Designing a nanobody against a Saccharothrix anti-sigma factor antagonist

Target sequence: MAEQPDVERALSLETTETDGVVVVAVVGEVDMATSPPVRAEVSRRLDARPAALVLDLRRVVFFGTTGISMLVEAEHHARRLGVPLGIAANQACVLRPLAATEVDTLLTVRPDPAAAIEAVLPESQ

Starting nanobody, numbered sequentially along the chain: EVQLAESGGGLVEPGGSLRLSCAASGRSSGFALFGWGRQAPGKQRELVATILSDDQQLYVDSVKGRFTISRDNAKNTVYLQMNSLKPEDTAVYYCNAFPDSHRSSDDVSWGQGTQVTVSS

Predicted structure:
Amino acid sequence: MAEQPDVERALSLETTETDGVVVVAVVGEVDMATSPPVRAEVSRRLDARPAALVLDLRRVVFFGTTGISMLVEAEHHARRLGVPLGIAANQACVLRPLAATEVDTLLTVRPDPAAAIEAVLPESQ
Amino acid sequence: EVQLAESGGGLVEPGGSLRLSCAASGRSSGFALFGWGRQAPGKQRELVATILSDDQQLYVDSVKGRFTISRDNAKNTVYLQMNSLKPEDTAVYYCNAFPDSHRSSDDVSWGQGTQVTVSS
Repeated sequence: MAEQPDVERALSLETTETDGVVVVAVVGEVDMATSPPVRAEVSRRLDARPAALVLDLRRVVFFGTTGISMLVEAEHHARRLGVPLGIAANQACVLRPLAATEVDTLLTVRPDPAAAIEAVLPESQ
Repeated sequence: EVQLAESGGGLVEPGGSLRLSCAASGRSSGFALFGWGRQAPGKQRELVATILSDDQQLYVDSVKGRFTISRDNAKNTVYLQMNSLKPEDTAVYYCNAFPDSHRSSDDVSWGQGTQVTVSS
């Protein structure tokens, strides 16, 4: 068995916007088969140049090399546009790979979306 | 166990260039990411660049535009091209590698380091 034909259904997205801040909540497993819709939604929302974008990963249950790649891509894109990017995560499956690679030192990672928003908005800093 | 061997360090004048290499070998079949960190005397190690298997890259601001990370997947080798070197770039440079884990074996490996000294 090489592939699962419905793997994109193992992941769901919910995007909200409040006061110019876009929060993209990701639920499920992030892997090579499920990441394309996440990457597309994040890219589309960044291109609209919101005040900030937060990726809420608190309900992600699998996060490996594809997840790290996805965050690096998002941060690179955000930096090109001057859009602040925050990451909300509090679980070991996300935090441990980011800490082990030290990629978390190049990102803004906070335990929840409210903390991530606060960390990336210029007026509150 | 993954073994990492850095090379290419040395003594260089300000404004000069060096190219660091890091070859990965051992029992792992591949790597999801490579990175370069550095540690100056009396300071904590800082990550300066990372590169993913799809060649996406991030840099710390202090080296952006001057350093370029690259990888050769056929050789499991990562490179750091360092241009416009400054005295504050003086440090031991370490590479790291994160295996392409299908089983959540997530240990990051770091090399022994190579010295870069930028001085007149």

All structures and binding outcomes here are computed predictions, not measurements.

1. What does the binder mutation L52->Y in CDR2 do? Prediction: It is computed to be strongly unfavorable. Binder L52 rests against target S69 and V72, and with tyrosine no reliable binding pose emerges. The aromatic ring is probably too bulky for this spot on the target helix.

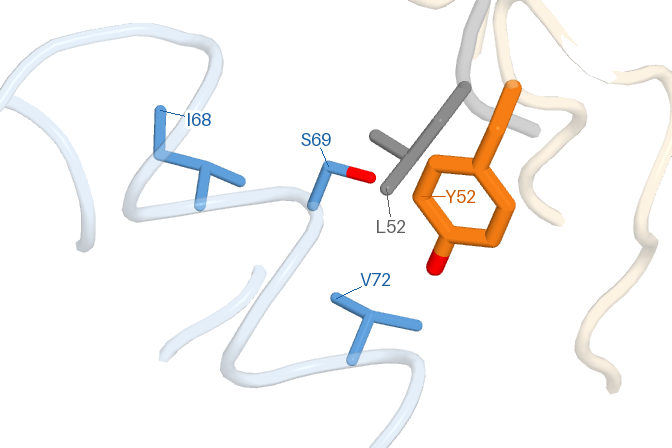
L52->Y, with the old side chain in gray, the new one in orange, and target I68, S69 and V72 in blue. These views use one predicted model apiece and draw its polar contacts as dashes; the text follows the consensus of the predictions, so the two can differ.

2. What if L52->Y comes with L58->R in CDR2 and S104->T in CDR3? Prediction: The variant is expected to be a much weaker binder than the starting design. Binder L58 normally lies against target V72, E75 and L106, while binder S104 has no steady partner. The new pose is uncertain, and since L52->Y already does that alone, the other two mutations cannot be judged.

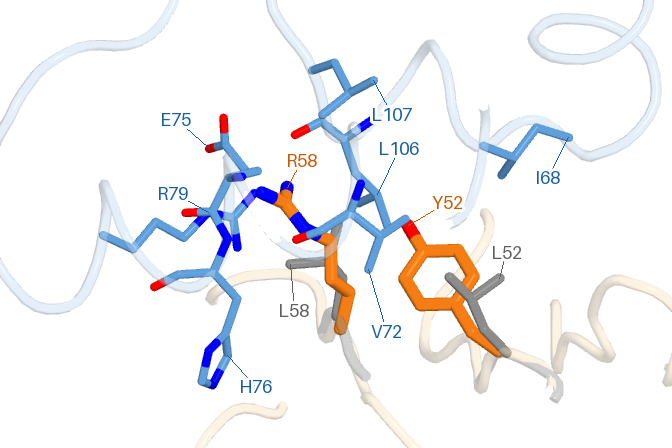
L58->R and L52->Y overlaid on the earlier pose, near target V72, E75, R79 and L106.

3. How do T50->D and Y59->H in CDR2 fare with D100->S in CDR3? Prediction: Together they are computed to be highly unfavorable. Beforehand, binder T50 grazes target V103 and L106, binder Y59 makes a backbone hydrogen bond to target R79, and binder D100 brushes target T65. The variant cannot be placed with confidence. An aspartate beside two hydrophobic residues may be costly, but no mutation is isolated.

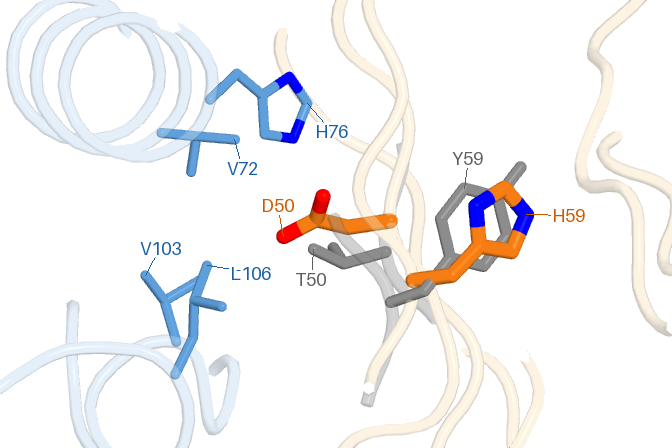
T50->D and Y59->H with target V72, H76, V103 and L106.

4. What happens with L58->E alone? Prediction: A much weaker binder is expected. The leucine's packing against target V72, E75 and L106 gives way to an uncertain pose. Glutamate plausibly suits this patch poorly, bringing a charge to nonpolar side chains and a like charge near target E75.

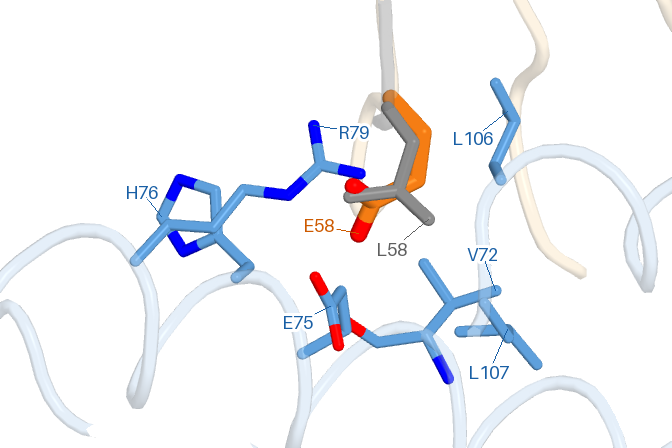
L58->E overlaid on the earlier pose, near target V72, E75 and L106.

5. What about L33->E in CDR1, together with L58->D and Y59->N? Prediction: This set is computed to be strongly unfavorable, so the starting design remains the running best. There, binder L33 meets target T101, while binder L58 and Y59 supply the packing and backbone bond seen above. No dependable pose remains. Turning two interface leucines into acids is a likely cause, though their shares are unknown.

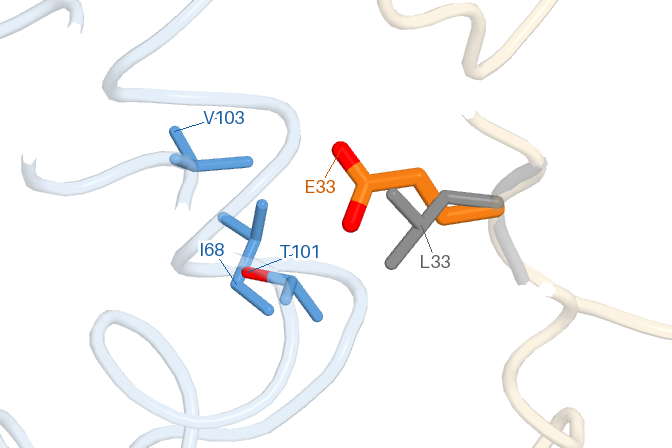
L33->E overlaid on the earlier pose, near target I68, T101 and V103.

6. What is the effect of D55->E in CDR2? Prediction: The mutation is computed to be favorable and joins the running best. It keeps the negative charge and lengthens the side chain by one carbon. Neither residue touches the target consistently, so the contacts do not explain the gain.

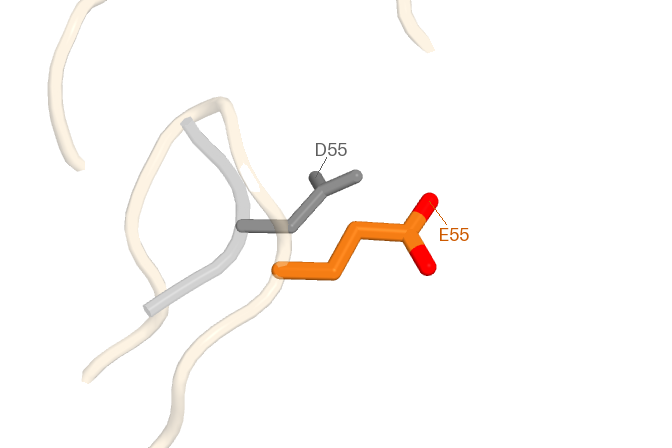
D55->E, with no target residue near enough to draw.

7. How does the binder respond to Q57->S in CDR2 plus N96->L and V108->L in CDR3? Prediction: It is expected to be a far weaker binder. In the running best, binder Q57 skims target H76, binder N96 hydrogen-bonds to the backbone of target T101, and binder V108 sits against target A100 and T101. The variant has no trustworthy pose. Leucine's side chain cannot make the asparagine's hydrogen bond, which may contribute.

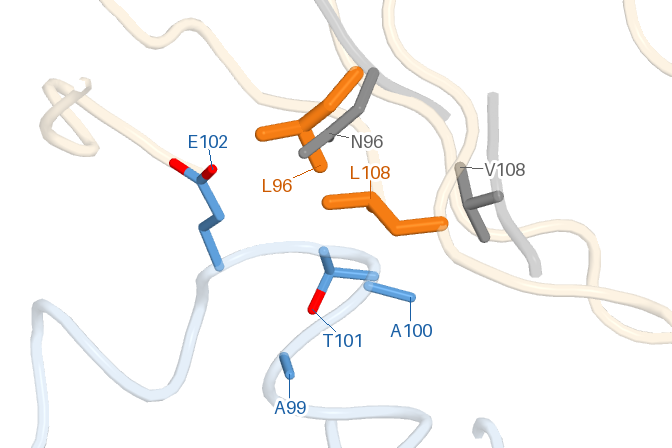
V108->L and N96->L overlaid on the earlier pose, near target A100, T101 and E102.

8. What follows from Q57->R, L58->F and N96->I? Prediction: The combination is computed to be very unfavorable. Binder R57 still only skims target H76. Binder F58 keeps the leucine's current contacts with target H76, R79 and L106 but loses V72 and E75, and binder I96 replaces the hydrogen bond to target T101 with packing. The pose shifts: among other changes, binder T50 gains a hydrogen bond to target H76, while binder A32, L33 and L52 leave target T65, T101 and S69, respectively. The larger ring or the missing bond could be responsible.

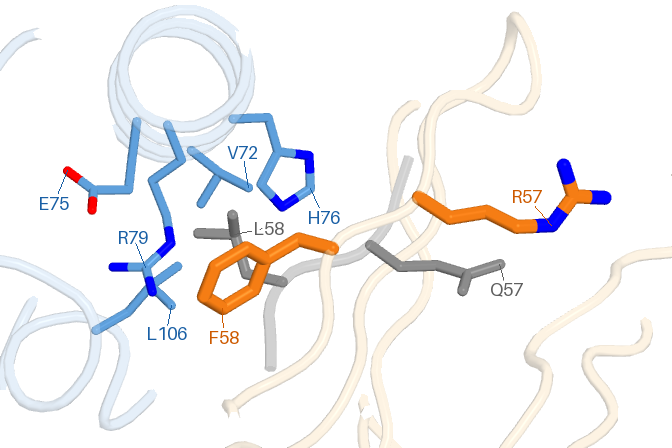
L58->F and Q57->R with target V72, E75, H76, R79 and L106.

9. What does Q57->P do by itself? Prediction: The result is expected to be a much weaker binder. Glutamine has only a faint contact with target H76 to lose, yet the proline variant cannot be reliably placed. Proline restricts the backbone, so the cause may lie in the shape of CDR2.

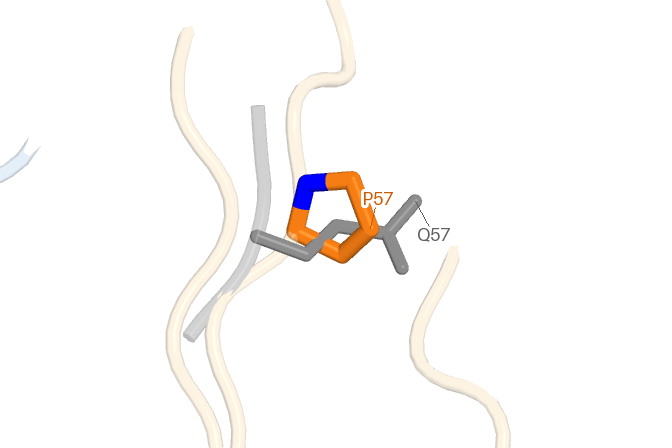
Q57->P overlaid on the earlier pose, with no target residue near enough to draw.

10. What if Q57->P is combined with Q56->V in CDR2 and P99->S in CDR3? Prediction: This variant is expected to be a much stronger binder and becomes the running best. Binder position 56 moves from target E73 to H76, and binder P57 now packs against that histidine too. Binder position 99 still only brushes target T65. Elsewhere, binder L52 gains target E73 and binder S105 gains target P97. Valine and proline may jointly offer the histidine ring a nonpolar surface. Given step 9, proline's effect depends on its companions, though neither is tested alone.

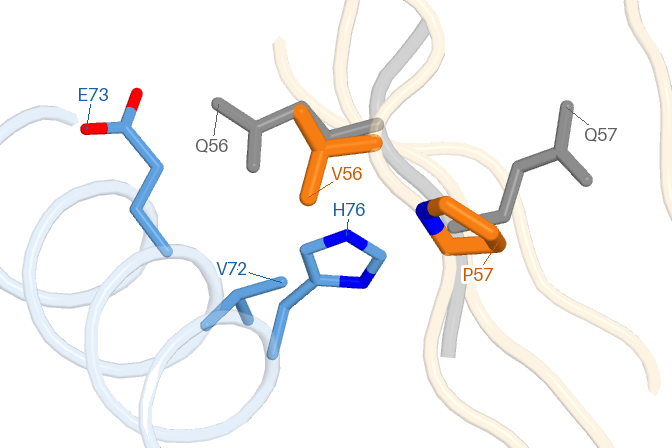
Q56->V and Q57->P with target V72, E73 and H76.

11. How does L52->T fare? Prediction: It is computed to be favorable and is carried forward. Threonine keeps the leucine's packing against target S69, V72 and E73 and adds a hydrogen bond to E73, which binder V56 now also reaches. A small side chain with a hydroxyl seems to suit this partly polar site, whereas the tyrosine of step 1 carries its hydroxyl on a large ring.

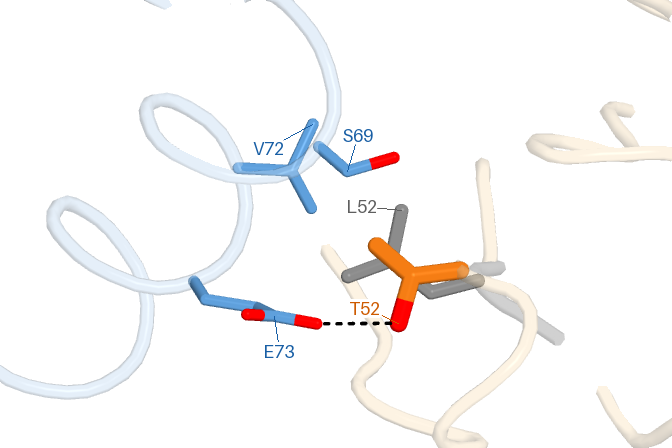
L52->T with target S69, V72 and E73.

12. What comes of V56->N with the CDR3 mutations S105->D and V108->F? Prediction: A weaker binder is expected. Binder N56 retains target E73 and H76, binder F108 retains target A100 and T101, and binder D105 turns a glancing contact with target R96 into packing. Binder L33 gains target T101, but binder A32 loses target T65, and binder T52 loses both its packing and its hydrogen bond with target E73. These indirect losses may explain the decline, without singling out one mutation.

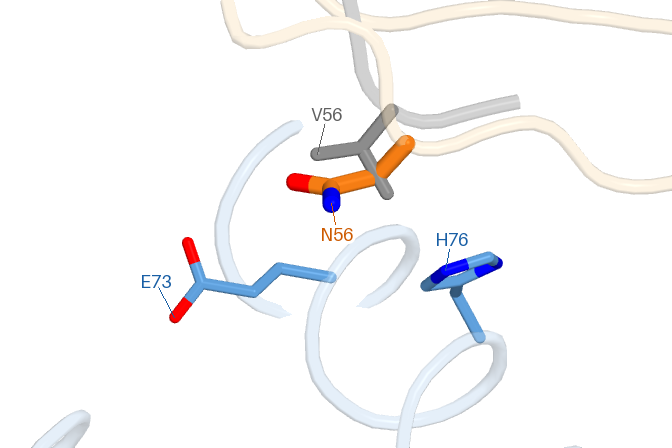
V56->N with target E73 and H76.

13. What does S99->K do in CDR3? Prediction: It is computed to be roughly neutral, and the running best keeps serine. Both side chains make only marginal contact with target T65, so the added charge apparently finds no partner.

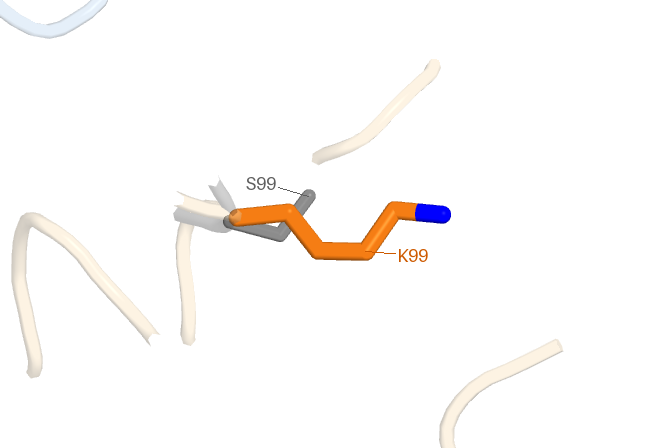
S99->K, with no target residue near enough to draw.

14. What happens when D54->R reverses a charge in CDR2? Prediction: Binding is expected to be about unchanged, and the mutation is not kept. Binder D54 lies near the like-charged target E73. Arginine forms a salt bridge with that glutamate and packs against both it and target R39, whose charge is also positive. The new attraction may be offset by the new repulsion.

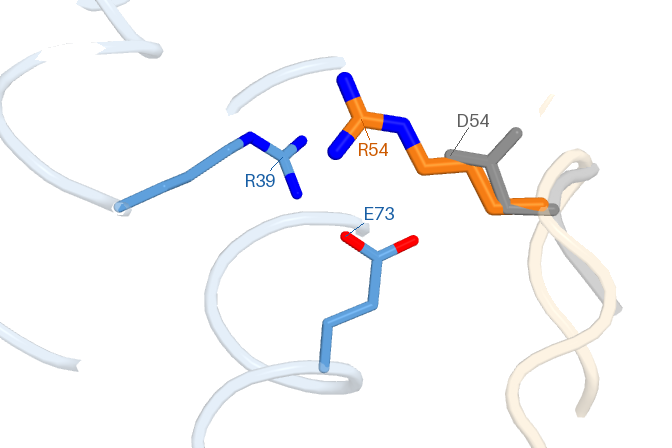
D54->R with target R39 and E73.

15. How does L58->T compare with the running best? Prediction: It is computed to be strongly unfavorable. Leucine spans target V72, E75, H76, R79 and L106, whereas threonine packs only against L106 and hydrogen-bonds to the backbone of V72. Binder L33 trades target I68 for T101, and binder L47 and T50 lose target V103 and V72, respectively. One hydrogen bond apparently cannot replace such broad packing.

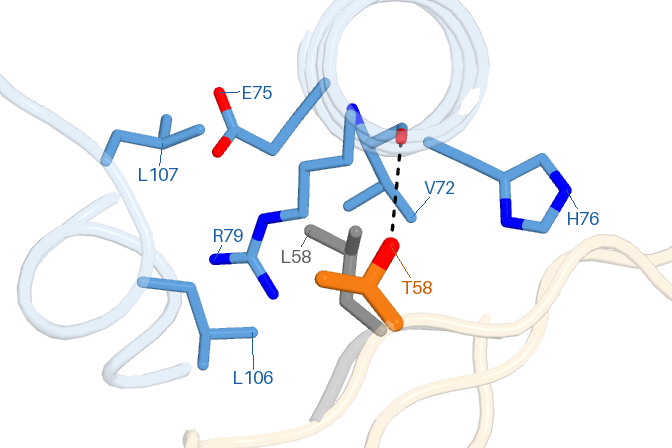
L58->T with target V72, E75, H76, R79 and L106.

16. What do S99->P, D100->F and S105->L do together in CDR3? Prediction: Their computed effect is about neutral, and the running best stands. Binder positions 99 and 100 still only graze target T65. Where binder S105 skims target R96 and A100, leucine packs against P97 and A100. Binder F98 gains target A100 but loses T65 and I68, and binder L33 trades target I68 for T101. Gains and losses seem to balance.

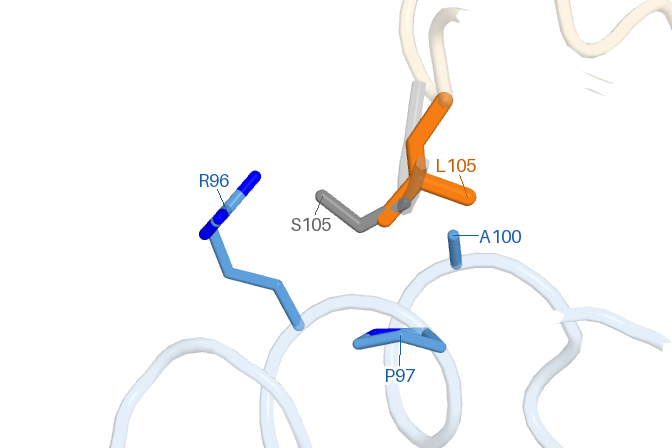
S105->L with target R96, P97 and A100.

The overall best design comes from step 11 and carries L52->T, D55->E, Q56->V, Q57->P and P99->S. Its interface is confidently modelled, and it is expected to be a much stronger binder than the starting nanobody.

Final sequence: EVQLAESGGGLVEPGGSLRLSCAASGRSSGFALFGWGRQAPGKQRELVATITSDEVPLYVDSVKGRFTISRDNAKNTVYLQMNSLKPEDTAVYYCNAFSDSHRSSDDVSWGQGTQVTVSS

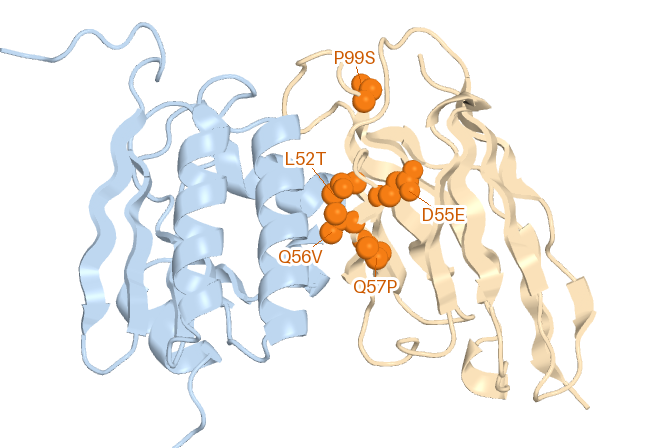
The final complex, with the target in pale blue, the binder in pale orange, and side chains that differ from the start as orange spheres.

For this target, the predictions favor a largely nonpolar CDR2 surface against target V72, H76 and L106. Leucine is preferred at binder position 58, where every variant with a replacement fares far worse. Binder position 52 favors a small hydrogen-bonding threonine facing target E73. Binder V56 and P57 cover target H76, a pairing supported only as introduced together with S99.

The rest of the modelled interface includes hydrophobic binder A32, L33, F98 and V108 across target T65, I68, A100 and T101, and the backbone bond from binder Y59 to target R79. In the binder framework, L47 and W110 pack against target E102, and binder R45 forms a salt bridge with it. None of these positions is tested alone.

The predictions argue against tyrosine at binder position 52, charged or small polar residues at 58, and proline at 57 on its own. Acids at 33 or 50 and hydrophobic replacements for binder N96 are also suspect, though seen only in combinations. Reversing the charge at binder position 54 or enlarging 99, 100 and 105 brings no predicted gain.